Side-chain swaps in a nanobody designed against a bacterial HEPN domain protein

Target, a bacterial HEPN domain protein: MQMHDAWLKKAHSDLLIAKKLFDLNELDLFDGAAYHTQQCAEKAFKSYLAYKKQNIEKTHNLVLLVKLCSQYDAEFESLLNISAILNPYSIKFRYPDDVMVPEKSDLKEAIDSAEVIFKFIKKKISEFNTGQGSIFRKL

Starting binder, a nanobody: EVQLVESGGGLVQAGESLRLSCAASGSISIIYEMGWYRQPPGKQREGVAAIDIGGSKEYAESVKGRFAISKANAKNTVYLQMNSLRPEDTAVYYCKVERGSRDYWGQGTQVTVSS

A model of the two together, with the target as the first chain:
Amino acid sequence: MQMHDAWLKKAHSDLLIAKKLFDLNELDLFDGAAYHTQQCAEKAFKSYLAYKKQNIEKTHNLVLLVKLCSQYDAEFESLLNISAILNPYSIKFRYPDDVMVPEKSDLKEAIDSAEVIFKFIKKKISEFNTGQGSIFRKL
Amino acid sequence: EVQLVESGGGLVQAGESLRLSCAASGSISIIYEMGWYRQPPGKQREGVAAIDIGGSKEYAESVKGRFAISKANAKNTVYLQMNSLRPEDTAVYYCKVERGSRDYWGQGTQVTVSS
Repeated sequence: MQMHDAWLKKAHSDLLIAKKLFDLNELDLFDGAAYHTQQCAEKAFKSYLAYKKQNIEKTHNLVLLVKLCSQYDAEFESLLNISAILNPYSIKFRYPDDVMVPEKSDLKEAIDSAEVIFKFIKKKISEFNTGQGSIFRKL
Repeated sequence: EVQLVESGGGLVQAGESLRLSCAASGSISIIYEMGWYRQPPGKQREGVAAIDIGGSKEYAESVKGRFAISKANAKNTVYLQMNSLRPEDTAVYYCKVERGSRDYWGQGTQVTVSS
């Protein structure tokens, strides 16, 4: 397994965890679910940087990571705003006195944002290897 | 949820142009991909063009060089510029939006190209 595939597989796991926690609809789980949305995006960006054979920055900053990816493909700039939405979820919910539990609508937006980032990056890696476009897929 | 409103279809002569629009509303903050599909008379629905969140575009071979997809992000609107129309382009044209893991479809707009 190539290093970028390992990162992307871990990113997918985080997305699935976030979705499962969301489906349980337990308020006590929402900050954990939000954390996993940020982790999905972080690992997806790191997957792309590994795919480009670059050193992986030791950071949780999604805005920095999207800017690094943009150096290789300007289309990544389109992910800047949704990356900024996810950025606050990296650490803040780890400490008891720092509790800002996201509302259900905020968590749904976070999950959708993480999924968009994951799909975009997966397509970029797969598009180089396969060349297959979305309109040819079965409806 | 997402609501889609298509417009711009009609009856034209071969060689003429039409511009289709599809405006997305509702819960639209994170749209991965927008596109156009068509269903010719008596045939199955087929893909025509798509544009993703990053601006990457894709076209069916039969329309390359004649059709151009674009979007206005501020309006959450996708357009299909259809030039050099042919009778075989006659179809109901559908807008599709992919948000998260769900696809949303418009009601369709008729395009009829007479010879």

The site comprised helical residues between Glu75 and Ile85 and between Lys108 and Glu127 of the target, together with its tail, Gly133 to Leu139. The binder faced it with all three complementarity-determining regions (CDRs), while framework residues Tyr37, Arg45 and Trp105 lay against target Leu139. Residues were numbered sequentially along each chain, not by an antibody scheme. All structures and changes in binding were predicted rather than measured. Each mutant was built on, and compared with, the best design so far, termed the baseline.

The first mutant carried phenylalanine in place of Asp52 and valine in place of Ile53, both in CDR2. Asp52 had formed a salt bridge with target Lys123 but lay near the similarly charged Glu75. Ile53 had touched target Leu79, Val116 and Phe120, with a backbone hydrogen bond to Ser78. The pair was predicted to leave the binder better able to bind, and the mutant became the baseline. Phe52 rested against target Lys123 and Ser134, Val53 kept the hydrophobic contacts, and binder Glu58 took over the bridge to Lys123. Binder Ala60 also reached target Phe136. Relief of charge repulsion and added packing may have helped, although neither swap was tested alone.

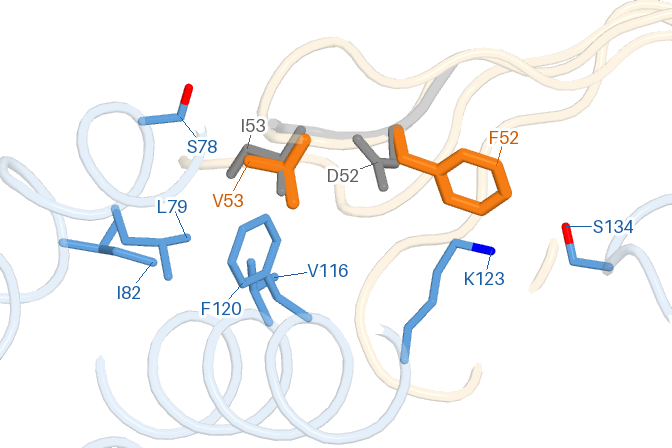
Phenylalanine in place of Asp52 and valine in place of Ile53, with old side chains gray, new ones orange and target residues, including Leu79, Phe120 and Lys123, blue. In every panel, a dashed line is a polar contact in that particular model; only those that persist from model to model count as bonds in the text.

Asparagine was next put in place of Ser101, a CDR3 residue that had hydrogen-bonded to target Lys19 and Glu115. The prediction was that binding would probably be compromised, and serine stayed. Asn101 only grazed Glu115, suggesting that the longer amide could not reproduce the geometry of the small hydroxyl.

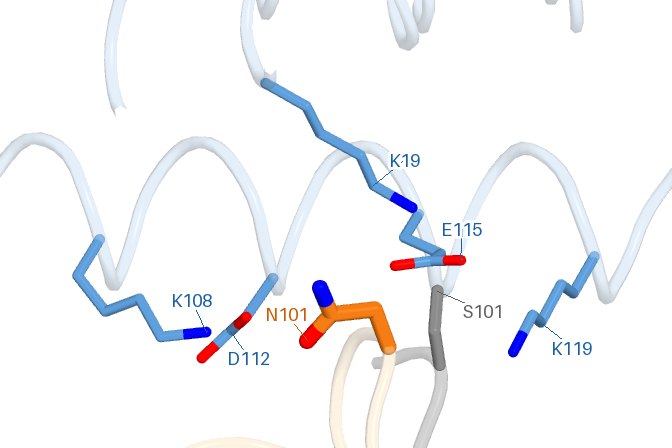
Asparagine in place of Ser101, near target Lys19, Glu115 and Lys119.

In CDR1, glutamine was tried in place of Tyr32, which had lain against target Lys119 and Phe120. The model suggested that this greatly hindered recognition, and the swap was dropped. Gln32 touched target Val116 and Lys119 but no longer Phe120. An aromatic ring probably covered this largely nonpolar patch better than a flexible amide, and new hydrogen bonds from binder Glu58 and Ser101 did not compensate.

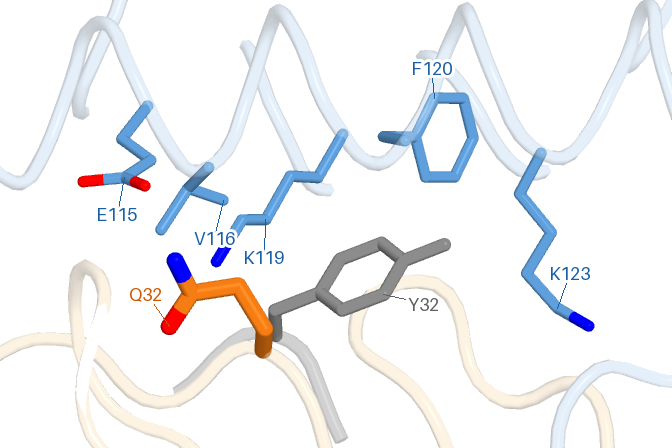
Glutamine in place of Tyr32, with target Val116, Lys119 and Phe120.

Another mutant had lysine in place of Arg99 in CDR3, where arginine had formed a salt bridge with target Asp112 close to the positive Lys108. It was predicted to be about as able to bind as the baseline, which was retained. Lys99 had the same partner and the same like-charged neighbor, so either positive side chain appeared to serve.

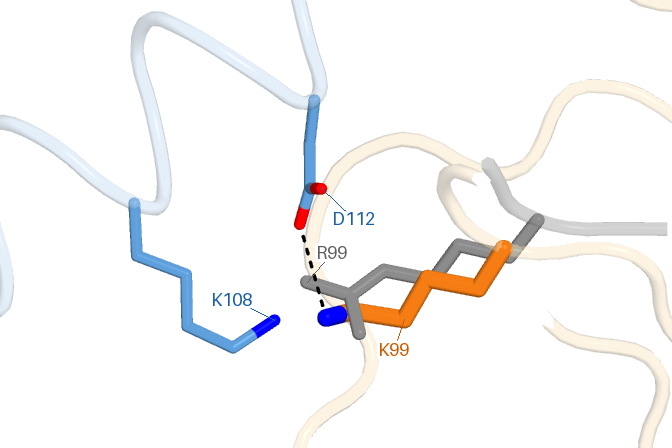
Lysine in place of Arg99, beside target Lys108 and Asp112.

Aspartate was then put in place of Glu58 in CDR2. The glutamate had paired with target Lys123, touched Gly133 and hydrogen-bonded to the backbone of Ser134. Binding was expected to be essentially untouched, and the baseline stood. The shorter Asp58 gave up those interactions and lay against target Ile135, while binder Gly100 lost its hydrogen bond to target Lys119. The contacts did not explain why these losses cost so little.

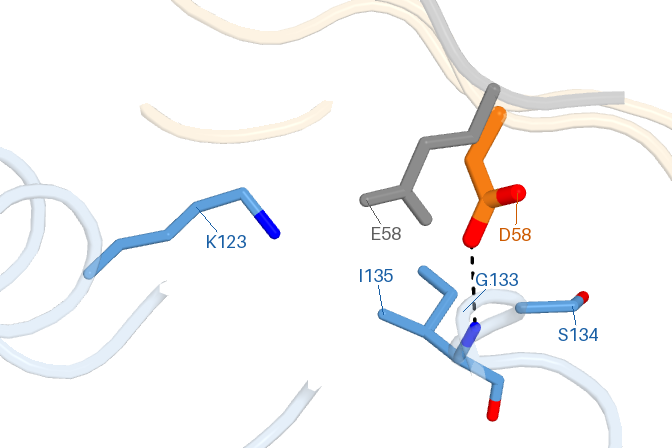
Aspartate in place of Glu58, with target Lys123, Gly133, Ser134 and Ile135.

A double mutant combined phenylalanine in place of Ile30 in CDR1 with alanine in place of Gly100 in CDR3. Ile30 had touched target Ile82 and Val116, and the Gly100 backbone had hydrogen-bonded to target Lys119. The model indicated enhanced recognition, and both swaps entered the baseline. Phe30 spread across target Ile82, Ile85, Glu109, Asp112 and Ser113, while Ala100 kept the backbone bond and added contact with Asp112. The larger ring plausibly covered more of the helical surface, and the methyl group may have steadied CDR3, but their contributions were not separated.

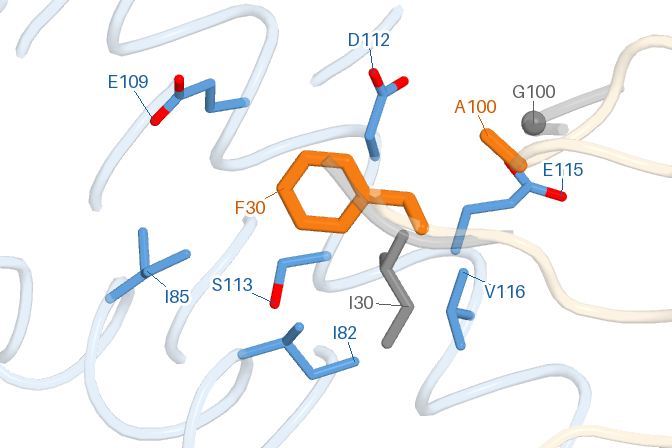
Phenylalanine in place of Ile30 and alanine in place of Gly100, with target Ile82, Ile85, Asp112 and Val116.

Lysine in place of Ser56 in CDR2 was paired with tyrosine in place of Ala100. The Ser56 backbone had hydrogen-bonded to target Glu75, and Ala100 had engaged target Asp112 and Lys119. This mutant was predicted to be far less able to bind and was set aside. It could not be placed reliably on the target, so its contacts were unknown. Tyrosine may have been too bulky for a position that had accommodated glycine and alanine, though the lysine could also have been responsible.

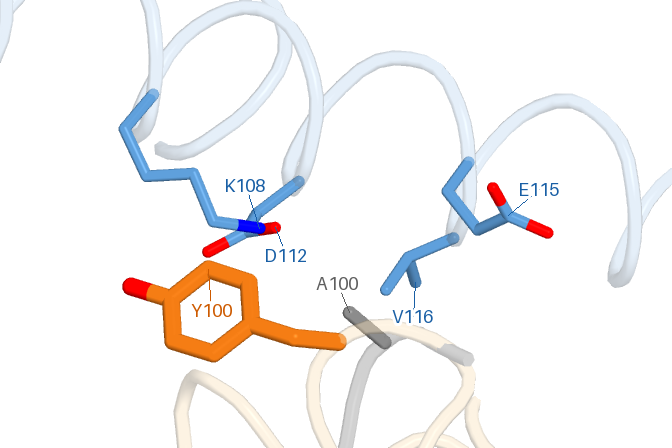
Tyrosine in place of Ala100, laid onto the earlier design's pose, with target Lys108, Asp112, Glu115 and Val116.

Alanine was tried in place of Ser101, which in this baseline lay against target Glu115. Binding, as computed, would probably be severely compromised, so serine was kept. Ala101 made only marginal contact with Glu115. Binder Arg99 and Ala100 also lost their interactions with target Asp112, and Phe30 lost target Ile85. Together with the asparagine result, this suggested that the serine hydroxyl helped to seat CDR3 against the helix.

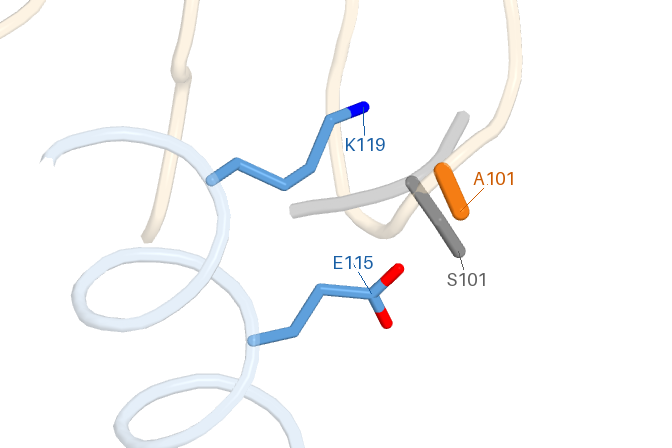
Alanine in place of Ser101, beside target Glu115 and Lys119.

Aspartate in place of Glu58 was tested again, now in the baseline carrying Phe30 and Ala100. Here the glutamate had bridged to target Lys123, touched Gly133 and Ile135, and hydrogen-bonded to the backbones of Ser134 and Ile135. The model suggested that the swap hindered recognition, and it was not adopted. Asp58 kept the bridge and the packing, but lost the hydrogen bonds and lay near the negative target Glu127. Shorter reach may have mattered, although the earlier neutral result implied that its cost depended on the rest of the interface.

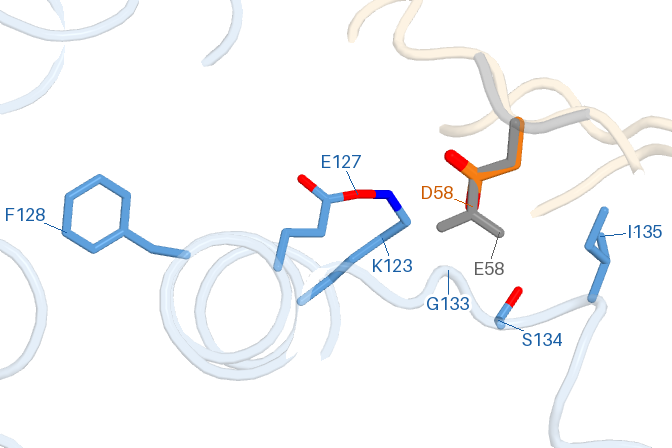
Aspartate in place of Glu58, with target Lys123, Glu127, Ser134 and Ile135.

The next mutant had asparagine in place of Asp103, a CDR3 residue without persistent target contact. It was predicted to be less able to bind, and aspartate remained. Asn103 likewise had no steady partner, but binder Ala100 lost its contacts with target Asp112 and Lys119, and Ser101 lost target Glu115. The aspartate may therefore have supported the shape of the loop.

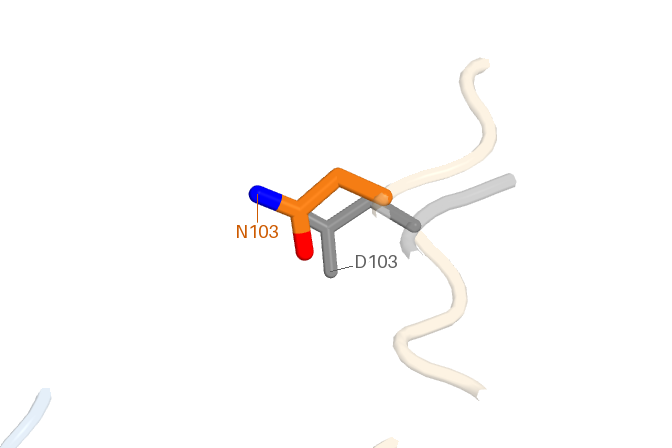
Asparagine in place of Asp103, with no target residue near enough to be drawn.

Asparagine was also put in place of the adjacent Arg102, which had made no lasting contact with the target either. The calculation indicated that binding would probably be improved, and this mutant became the baseline. Asn102 acquired no steady partner, so the contacts offered no explanation. A change in loop preference, or removal of a positive charge in the vicinity of target Lys108, remained conjecture.

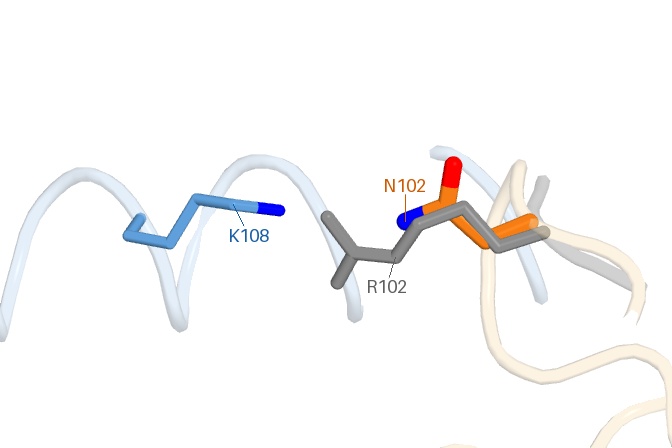
Asparagine in place of Arg102, with target Lys108.

Leucine in place of Tyr59 in CDR2 was combined with glutamine in place of Lys96 in CDR3. Tyr59 had brushed target Ile135 and Phe136, and Lys96 had sat near the like charge of target Lys138. Modelled recognition was hindered, and neither swap was kept. Leu59 brushed only Ile135, Gln96 lay against Lys138, and binder Asp103 gained a salt bridge to that lysine. However, binder Glu58 lost its hydrogen bond to Ile135, and Ala60 lost contact with Phe136. A disturbed fit to the target's tail may have outweighed the more favorable charges, with neither swap identifiable as the cause.

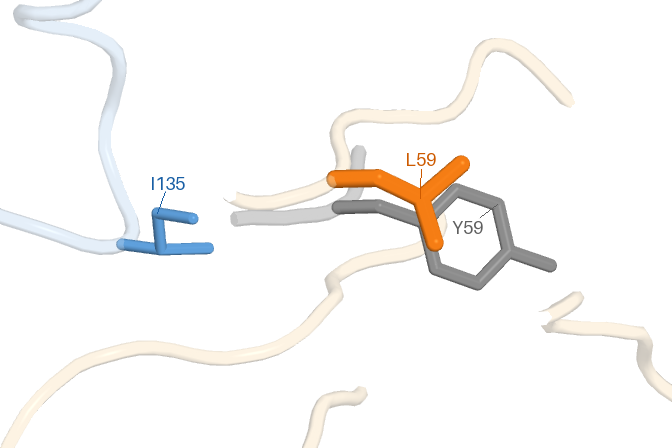
Leucine in place of Tyr59, beside target Ile135.

Another pair comprised asparagine in place of Phe30 and serine in place of Glu58. Phe30 had covered the patch around target Ile82 and Ile85, while Glu58, although near target Glu127, had held Lys123 and the backbone of the tail. The mutant was expected to be much less able to bind and was discarded. No dependable bound arrangement emerged. Removing a nonpolar ring and a charged anchor together probably weakened separate parts of the interface, in unknown proportions.

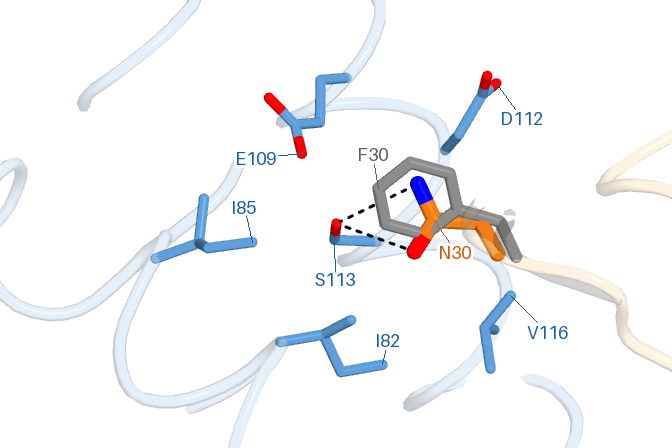
Asparagine in place of Phe30, with target Ile82, Ile85, Glu109 and Ser113.

Serine alone was then put in place of Phe30, whose ring had touched target Ile82, Ile85, Glu109, Asp112 and Ser113. By prediction, binding would be greatly compromised, and the baseline was unchanged. Ser30 reached only Asp112, and binder Tyr32 lost a hydrogen bond to the backbone of target Lys119. A small polar side chain apparently left the two isoleucines uncovered, supporting a need for nonpolar bulk here.

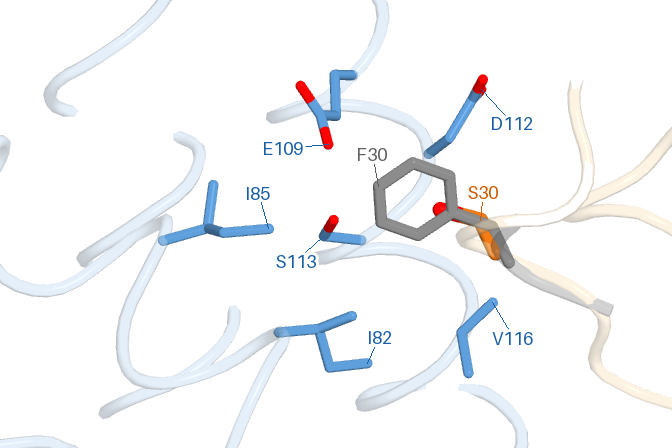
Serine in place of Phe30, with target Ile82, Ile85, Asp112 and Ser113.

Threonine in place of Ser56 was tested with isoleucine in place of Arg99. The old residues had provided, respectively, a backbone hydrogen bond to target Glu75 and the salt bridge to target Asp112. The model suggested that recognition was strongly hindered, and the pair was dropped. Thr56 still hydrogen-bonded to Glu75, whereas Ile99 had no stable contact, and binder Ser29 picked up a hydrogen bond to Asp112. Loss of the bridge seemed the likelier cause, consistent with the tolerance of lysine at position 99, but it was not isolated.

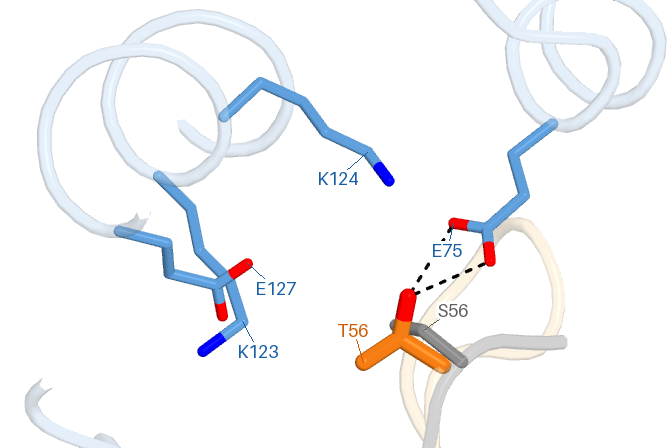
Threonine in place of Ser56, with target Glu75, Lys123, Lys124 and Glu127.

Serine in place of Glu58 was examined on its own, removing the carboxylate that had linked target Lys123 with the backbones of Ser134 and Ile135. This was predicted to leave the binder far less able to bind, and glutamate was retained. The mutant had no well-defined position on the target. Because aspartate had been neutral in one baseline and less harmful than serine in another, negative charge probably mattered more than exact length.

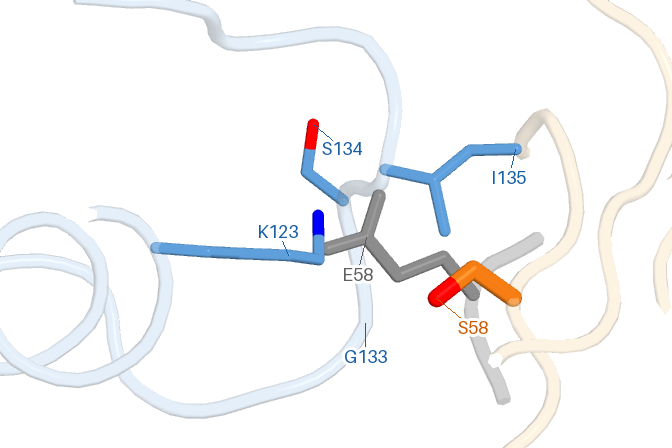
Serine in place of Glu58, with target Lys123, Gly133, Ser134 and Ile135.

A CDR1 mutant carried leucine in place of Phe30 and aspartate in place of Tyr32. Phe30 had spanned the patch around target Ile82, and Tyr32 had touched target Val116, Lys119 and Phe120 while hydrogen-bonding to the Lys119 backbone. Binding was computed to be severely compromised, and the baseline stood. The modelled complex was too uncertain to assign contacts. A charge facing nonpolar residues was a plausible cause, in line with the glutamine result at position 32, but the effect of leucine alone remained unknown.

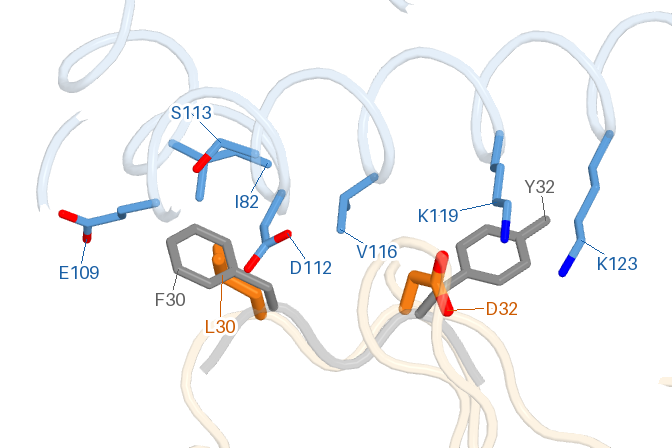
Leucine in place of Phe30 and aspartate in place of Tyr32, with target Ile82, Asp112, Val116 and Lys119.

The best design overall carried Phe30, Phe52, Val53, Ala100 and Asn102. It was predicted to bind far better than the starting nanobody, and its interface was modelled with confidence.

Final binder: EVQLVESGGGLVQAGESLRLSCAASGSISFIYEMGWYRQPPGKQREGVAAIFVGGSKEYAESVKGRFAISKANAKNTVYLQMNSLRPEDTAVYYCKVERASNDYWGQGTQVTVSS

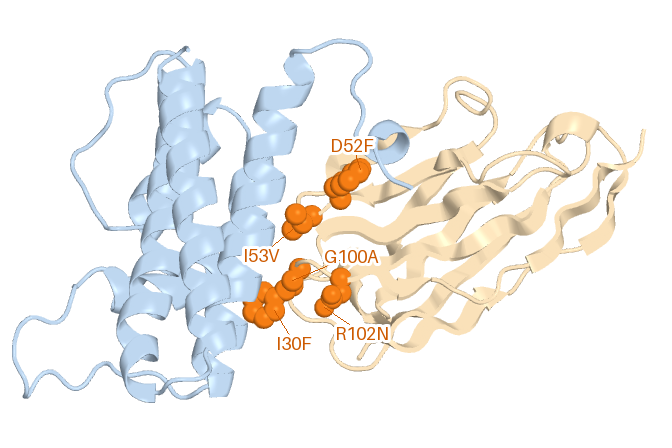
The whole final complex, with the target pale blue, the binder pale orange and side chains that differ from the start as orange spheres.

Taken together, the predictions favored aromatic cover of the target's helices: binder Phe30 over target Ile82 and Ile85, and binder Tyr32 over target Val116, Lys119 and Phe120. In CDR2, they favored the nonpolar pair Phe52 and Val53 against target Lys123, Leu79 and Phe120. Around this core they favored complementary charges, namely an acid at binder position 58, preferably glutamate, for target Lys123 and the tail backbone, and arginine or lysine at binder position 99 for target Asp112. Binder Glu33 and Glu98 also formed salt bridges to target lysines, and the framework covered target Leu139, but these positions were not varied.

In CDR3, the preferred arrangement was a small residue at 100, serine at 101 beside target Glu115, asparagine rather than arginine at 102, and aspartate at 103, even though positions 102 and 103 had no steady target contact. The predictions argued against exchanging the rings at 30 and 32 for smaller polar side chains, removing the charge at 58, or replacing Ser101. On the weaker evidence of paired swaps, they also disfavored bulk at 100 and a nonpolar residue at 99.